Designing a minibinder for a YkgJ family cysteine cluster protein

This site poses a problem of mixed chemistry: greasy side chains lie beside exposed backbone, polar loops and charges. A binder has to cover the nonpolar surface while supplying partners for the polar groups it takes away from water. The target is a YkgJ family cysteine cluster protein from Bacteroidales, possibly a single domain of it.

Target sequence: MTDIQEISVKSGIRPSECSCEKCKNLCRTPCLGTPEDINKLLEAGYGNRLTPVLWGVGMLVGLTDKPIKMVQPRLENNGWCTFRQPNGLCELHDKGLKPTEGKLATHKPKPNGWSLKKDITWLVAKRWLPLQGMF

Starting binder, 90 residues: MSELEEAIKHKVKRMLGDDRIKLRDIEIEELDRFENDDYNIISALVRVKDKRYRLVVKYGKDVSEDDVVKVFKKGSGKKAAAIEVNLREL

The two are predicted to dock like this:
């Protein structure tokens, strides 16, 4: 089972093809990928659009004592993802390369029974925990 | 120095996790705000001694900047789940 399939099952959220204005604006934020997602971007030649980051949300919500180091699509100075196109859609969409958080992005309400441990962002972030110290 | 800038220094210090770094070692060189209909973004250029970082904070419209300040100063808080925080070295 792929990372996105497991995360989709655990979160209760399925991939969306929505291009509404709300979904477009989700692409301005960090679009977190699992290590599997990022390896695919590297293999496709996008290494110069990726950057090491420290993800600090886990500390604020009490899930971790430290930030989680990741490699993710670069956010520009205004907070927009490097892959966001002028029309608001993700450059990676038609290539099938959107990171997991981007593929599962939705403007719909959270599913019944949602908890922080089932949140897509956390489920993606925790995939990076085994790699701390390796890069 | 604003309350937001002080709060950012606290959060950055915690994220770096190096006891040799003091709050006085952290300078906010740029601080910009962006927004759309759905969320607010704070983007800061932060110098820590001889290194520079970009901090990007996203939070929803139901979260205030004061909420961000409080969460960053305390290190946690009830609205923290609605606050995204990323720090990258430049």
């Amino acid at each position: 089972m792929t990372d996105i399939q497991e995360i989709s099952v655990k979160s209760g959220i399925r991939p969306s093809e929505c291009s509404c204005e709300k979904c477009k604006n989700l692409c301005r934020t960090p679009c977190l990928g699992t290590p599997e997602d990022i390896n695919k971007l590297l293999e496709a030649g996008y290494g110069n659009r990726l950057t090491p980051v420290l993800w600090g949300v886990g500390m604020l919500v009490g899930l971790t004592d430290k930030p989680i180091k990741m490699v993710q699509p670069r956010l520009e100075n205004n907070g927009w993802c490097t892959f966001r196109q002028p029309n608001g859609l993700c450059e990676l969409h038609d290539k099938g390369l959107k990171p997991t958080e981007g593929k599962l992005a939705t403007h719909k309400p959270k599913p019944n029974g949602w908890s922080l441990k089932k949140d897509i962002t956390w489920l993606v972030a925790k995939r990076w925990l085994p790699l701390q110290g390796m890069f | 120095m604003s309350e937001l800038e002080e709060a950012i220094k606290h959060k950055v210090k915690r994220m770096l996790g190096d006891d040799r770094i003091k709050l006085r070692d952290i300078e906010i060189e740029e601080l910009d705000r962006f927004e759309n209909d759905d969320y607010n973004i704070i983007s800061a250029l932060v110098r820590v001694k001889d290194k520079r970082y970009r901090l990007v904070v996203k939070y929803g419209k139901d979260v205030s900047e004061d909420d961000v300040v409080k969460v960053f100063k305390k290190g946690s808080g009830k609205k923290a789940a609605a606050i995204e925080v990323n720090l990258r070295e430049l």

All structures here are computed, and every verdict on binding is a prediction drawn from them, not a measurement. Each mutant carries one or more swaps in the binder and is compared with the running best, initially the starting design.

What does F34Y do in the binder's first strand?

Prediction: Binding is reduced. Phe34 rests against the target's Asn78, and tyrosine keeps that contact while also reaching Arg28. However, binder Arg54 loses its hydrogen bond to target Asn77, and binder Ile41 leaves target Gly79. Accommodating the hydroxyl may cost more than the added contact returns.

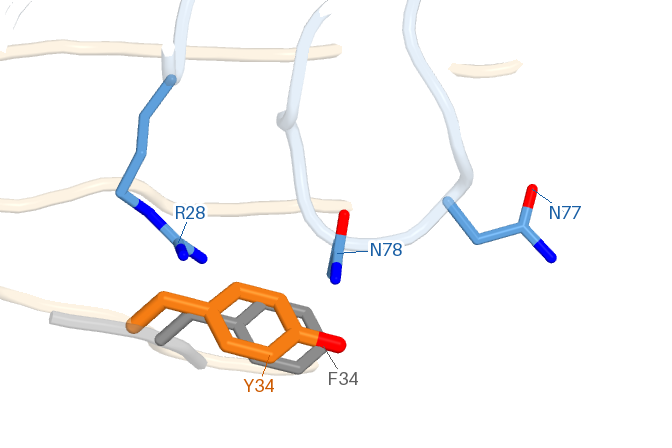
F34Y near target Arg28, Asn77 and Asn78, with the old side chain gray, the new one orange and target residues blue. Throughout, dashed lines are the polar contacts of just the one model drawn; a bond that most other predictions lack is treated as absent in the text.

How does the binder respond to A80M in a loop?

Prediction: This swap reduces modelled binding. Ala80 sits against the target's Leu60 and Val61, whereas methionine meets Gly58 and Val61. The binder shifts, and its Lys11 loses a hydrogen bond to the backbone of target Gly56. The longer side chain probably cannot fit without moving its neighbours.

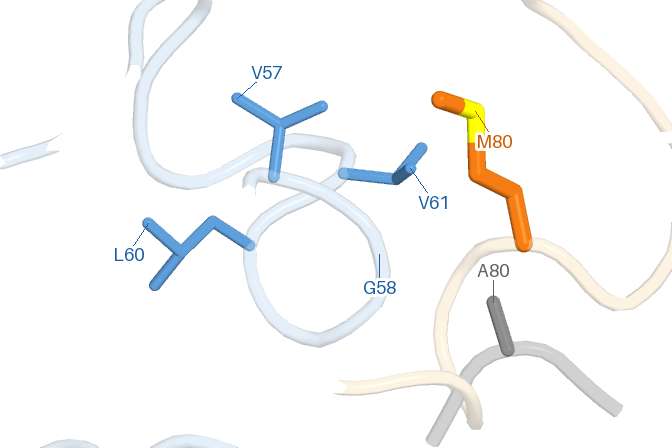
A80M with target Val57, Gly58, Leu60 and Val61.

What happens when R54E reverses a charge in the third strand?

Prediction: Binding is greatly reduced. Arg54 lies along the target's Asn77 and hydrogen-bonds to it. With glutamate, no reliable bound arrangement emerges. Glutamate is shorter and accepts hydrogen bonds where arginine donates them, which may explain the loss.

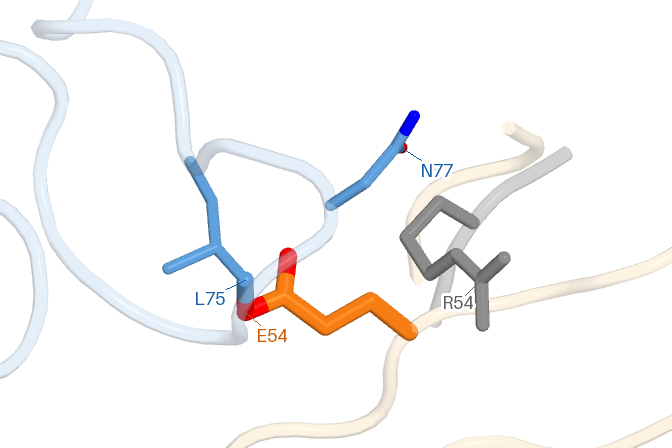
R54E with target Leu75 and Asn77.

What comes of combining D62E/E84M/R88Q?

Prediction: Binding is improved, and this mutant becomes the running best. Glu84 sat close to the target's Glu101, a like charge; methionine removes that pairing and settles against target Pro30, Trp55 and Val57. Gln88 keeps arginine's hydrogen bond to the backbone of target Leu75, adds one to Gln72, and lies against Thr51, Arg74 and Leu75. Position 62 has no lasting contact in either form.

Less repulsion and better nonpolar cover are plausible reasons, but the binder also shifts, and this comparison cannot divide the credit among the swaps.

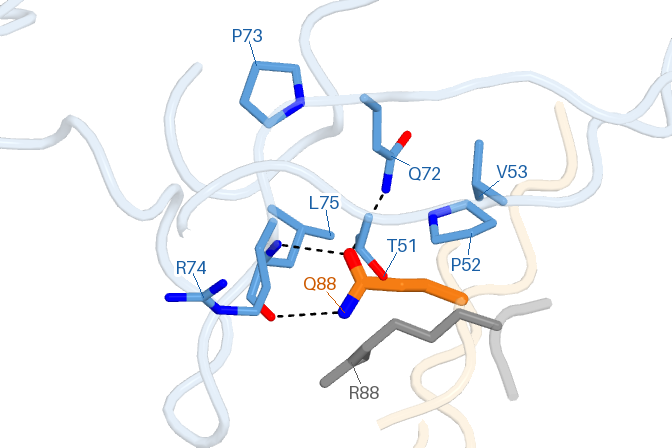
R88Q with target residues including Thr51, Gln72, Arg74 and Leu75.

Where does F34I/S76A/V85I leave the design?

Prediction: Binding is essentially unchanged, so the running best stays. Ile34 touches the target's Arg28, as phenylalanine now does, while Ala76 gives up serine's faint contact with target Leu60. Ile85 preserves the backbone hydrogen bond to target Gly56 and adds contact with Gly56 and Val57. Binder Lys11 and Val71 lose touch with target Leu60, so gains and losses may cancel.

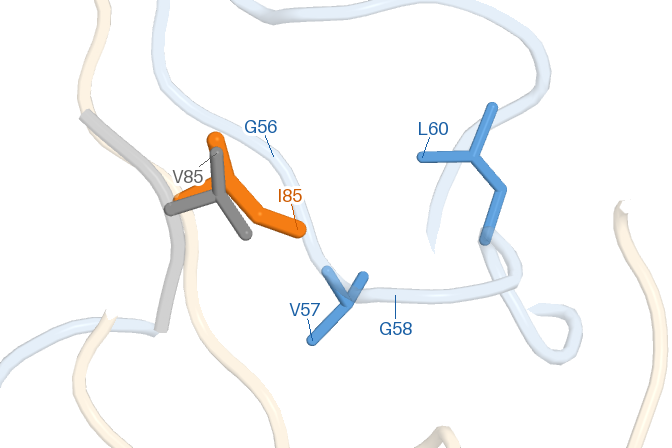
V85I with target Gly56, Val57, Gly58 and Leu60.

How does R54E fare in the shifted binder?

Prediction: Again, modelled binding is sharply reduced. In the running best, Arg54 hydrogen-bonds to the backbone of target Asn77, presumably at the carbonyl oxygen. A carboxylate cannot donate that bond, and the mutant finds no dependable placement on the target.

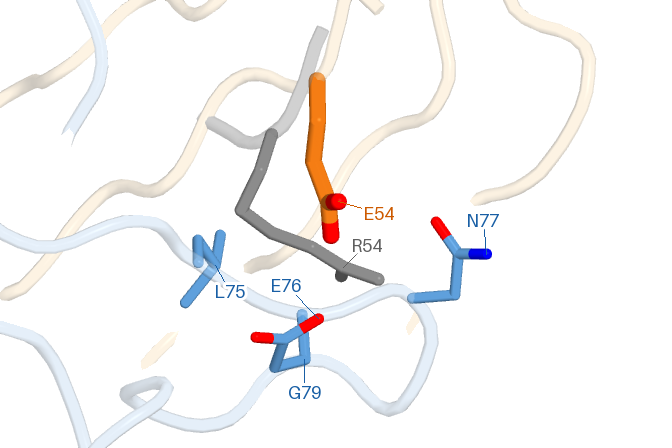
R54E with target Leu75, Glu76, Asn77 and Gly79.

And what of an uncharged ring at that position, R54Y?

Prediction: Here too binding is greatly reduced, with no trustworthy model of the complex. The acid's negative charge therefore seems not to be the whole explanation. Tyrosine can donate a hydrogen bond, but its rigid ring probably cannot reach the target's Asn77 backbone as flexible arginine does.

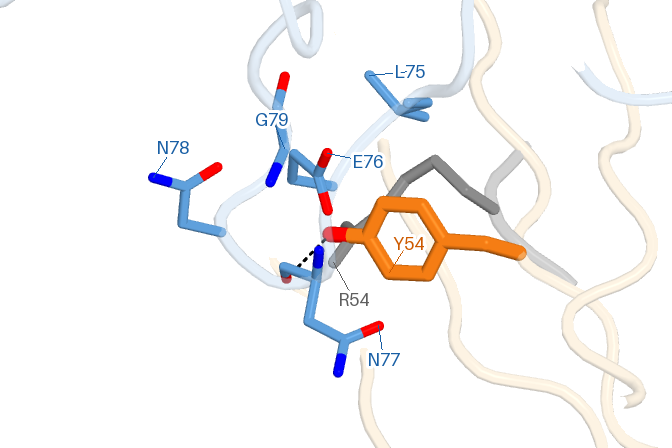
R54Y with target Leu75, Glu76, Asn77, Asn78 and Gly79.

What is the effect of L87M in the fourth strand?

Prediction: Binding is reduced. Both leucine and methionine pair backbone to backbone with the target's Leu54 and lean against it. Binder Arg14 loses target Met59, while other contacts form at target Gly56 and Leu60. These changes do not clearly explain the result, though branched leucine may fit more snugly.

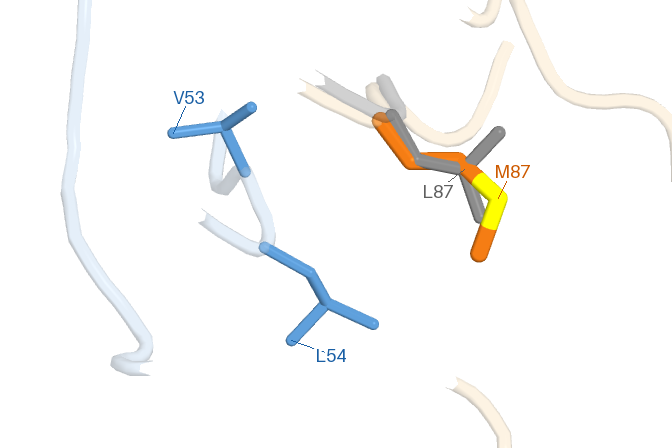
L87M with target Val53 and Leu54.

What follows from K11Q in the first helix?

Prediction: The swap improves modelled binding and joins the running best. Glutamine touches the target's Leu60 just as lysine did, and binder Met84 loses contact with target Val57. The contacts offer no clear reason for the gain; perhaps a neutral side chain is easier to place beside leucine than a charged one.

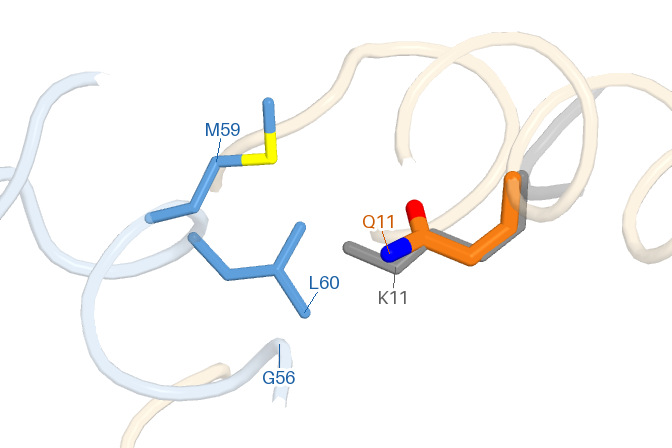
K11Q with target Gly56, Met59 and Leu60.

What does D37P mean for the loop after the first strand?

Prediction: Binding is about unchanged, and the swap is not kept. Asp37 forms a salt bridge with the target's Lys22, whereas proline merely rests against it. An exposed salt bridge is often worth little, and a stiffer loop might offset its loss.

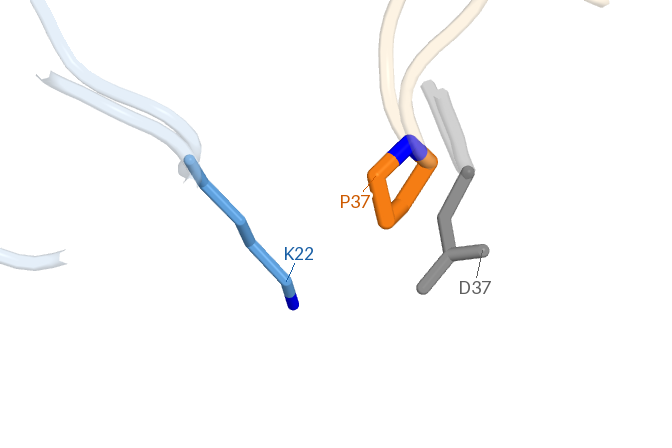
D37P with target Lys22.

What happens when Q88N shortens a side chain by one carbon?

Prediction: Reduced binding is the result. Gln88 hydrogen-bonds to the target's Gln72 and to the backbone of Leu75. Asparagine loses those bonds and the contacts with Thr51 and Arg74, touching only Val53 and Leu75. Binder Asn86 also loses its bond to target Gln72. The amide apparently needs glutamine's reach.

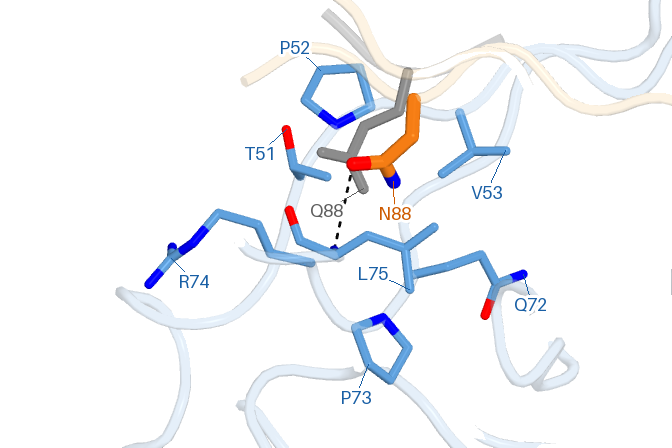
Q88N with target residues including Thr51, Val53, Gln72, Arg74 and Leu75.

How does the combination R54Q/A81G/N86E perform?

Prediction: Binding is reduced by a wide margin. Gln54 only grazes the target's Asn77, without arginine's hydrogen bond. Gly81 gives up alanine's contact with target Leu116 and just brushes Val61. Glu86 trades asparagine's contact with target Pro30 and bond to Gln72 for contact with Val53 and Trp55, bringing a charge to nonpolar surface. Earlier mutants make the loss of Arg54 a suspect, but any of the swaps could contribute.

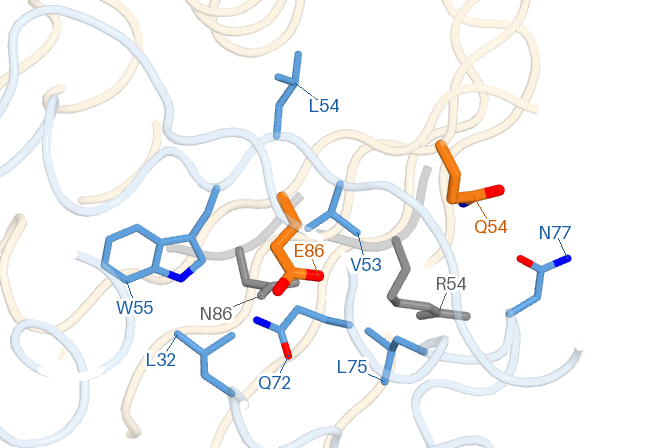
N86E and R54Q with target residues including Val53, Trp55, Gln72 and Asn77.

What does N86T do on its own?

Prediction: Binding is improved, giving a new running best. Threonine gives up asparagine's hydrogen bond to the target's Gln72 but keeps Pro30 and adds Val53 and Trp55. Small, neutral and branched, it suits a strand and plausibly suits this nonpolar patch. Further away, binder Asn36, Asp38 and Tyr39 gain contacts with target Lys22, which may outweigh Gln88 also losing its bond to target Gln72.

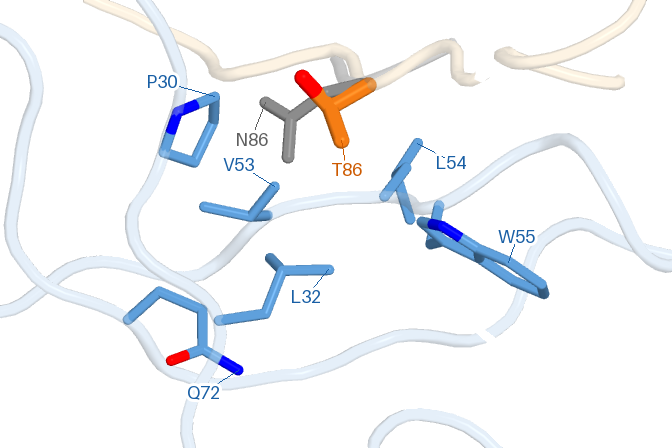
N86T with target residues including Pro30, Val53, Trp55 and Gln72.

What about E35D, a shorter acid in the first strand?

Prediction: With this swap, modelled binding is improved, and the mutant takes over as the running best. Neither acid makes a lasting contact with the target. Nearby, binder Asp38 and Tyr39 settle against target Lys22, and Tyr39 also reaches His107. The effect seems indirect, perhaps through the shape of the adjoining loop.

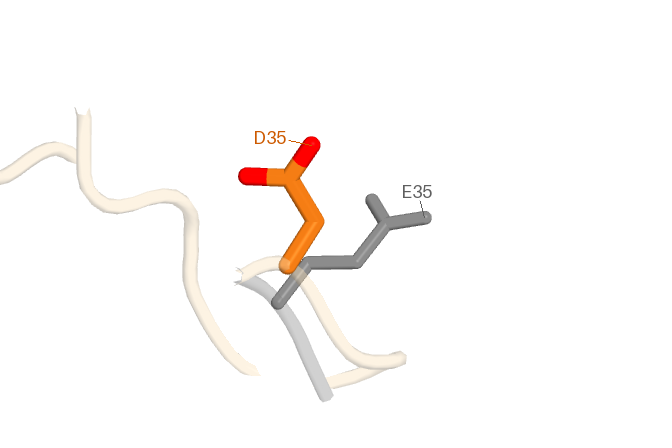
E35D, with no target residue close enough to be drawn.

How does E62D, which restores the starting residue, compare?

Prediction: Binding is reduced, so Glu62 stays. Glutamate just skims the target's Lys110, while aspartate makes no steady contact. Binder Tyr39 loses its contact and backbone hydrogen bond with target Lys22, although binder Lys58 gains a salt bridge to target Glu101. The longer acid may help through attraction to Lys110, but so faint a contact is weak evidence.

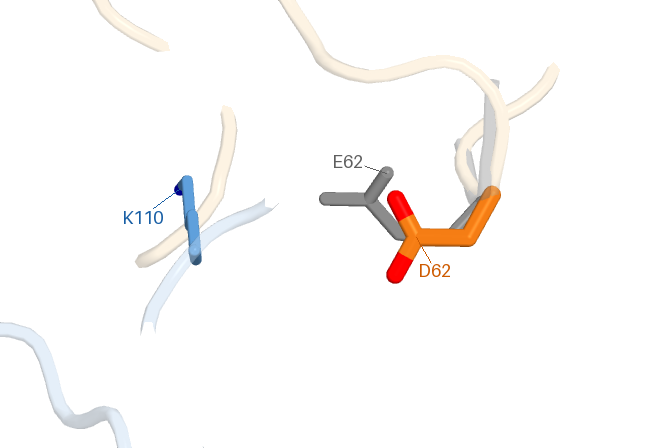
E62D with target Lys110.

What is the outcome of V56M/F72M/A82G?

Prediction: Modelled binding is greatly reduced. Val56 sits against the target's Thr29 and Pro30, whereas methionine contacts Leu75 and Gly79 instead. Met72 and Gly82 lose the light contacts that phenylalanine and alanine made with target Leu60 and Trp114, respectively. Binder Gln11 also leaves target Leu60. Poorer packing or a looser fold could be responsible, and no single swap can be blamed.

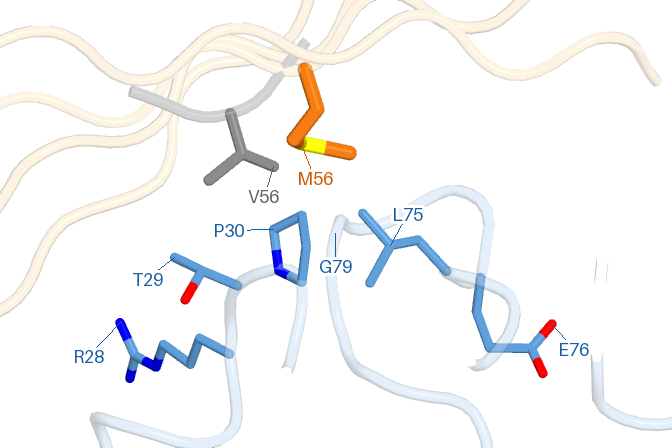
V56M with target residues including Thr29, Pro30, Leu75 and Gly79.

The best design overall carries K11Q/E35D/D62E/E84M/N86T/R88Q. Its predicted binding is greatly improved over the start, and its interface is modelled with confidence.

Final binder: MSELEEAIKHQVKRMLGDDRIKLRDIEIEELDRFDNDDYNIISALVRVKDKRYRLVVKYGKEVSEDDVVKVFKKGSGKKAAAIMVTLQEL

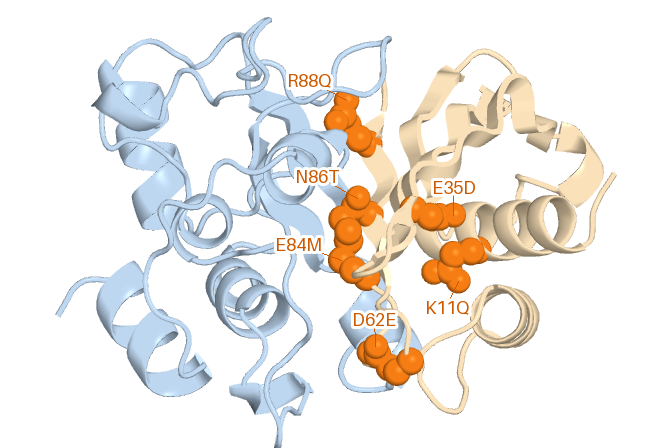
The final complex, with the target pale blue, the binder pale orange and side chains that differ from the start as orange spheres.

What, then, does this target want? The predictions favor a binder strand whose Val85 and Leu87 pair with the backbone of target Gly56 and Leu54. Along it they favor leucine over methionine at 87, compact threonine at 86 against target Pro30, Val53 and Trp55, and glutamine at 88, long enough to bond with the backbone of target Leu75. Methionine in place of the acid at 84 belongs to the best design, though it is never tested alone.

Binder Arg54, bonded to target Asn77, appears the least replaceable residue. Near target Leu60, the predictions favor neutral Gln11 and small Ala80. Binder residues 36 to 39 gather around target Lys22 with acids and a tyrosine, although the charge at 37 seems dispensable. Asp35 and Glu62 are preferred despite little or no direct contact.

The changes to avoid are replacing Arg54, shortening Gln88 or Glu62, and introducing tyrosine at 34 or methionine at 80. Combinations that put glycine at 81 or 82 also fare poorly in the predictions, though the cause within each remains unresolved.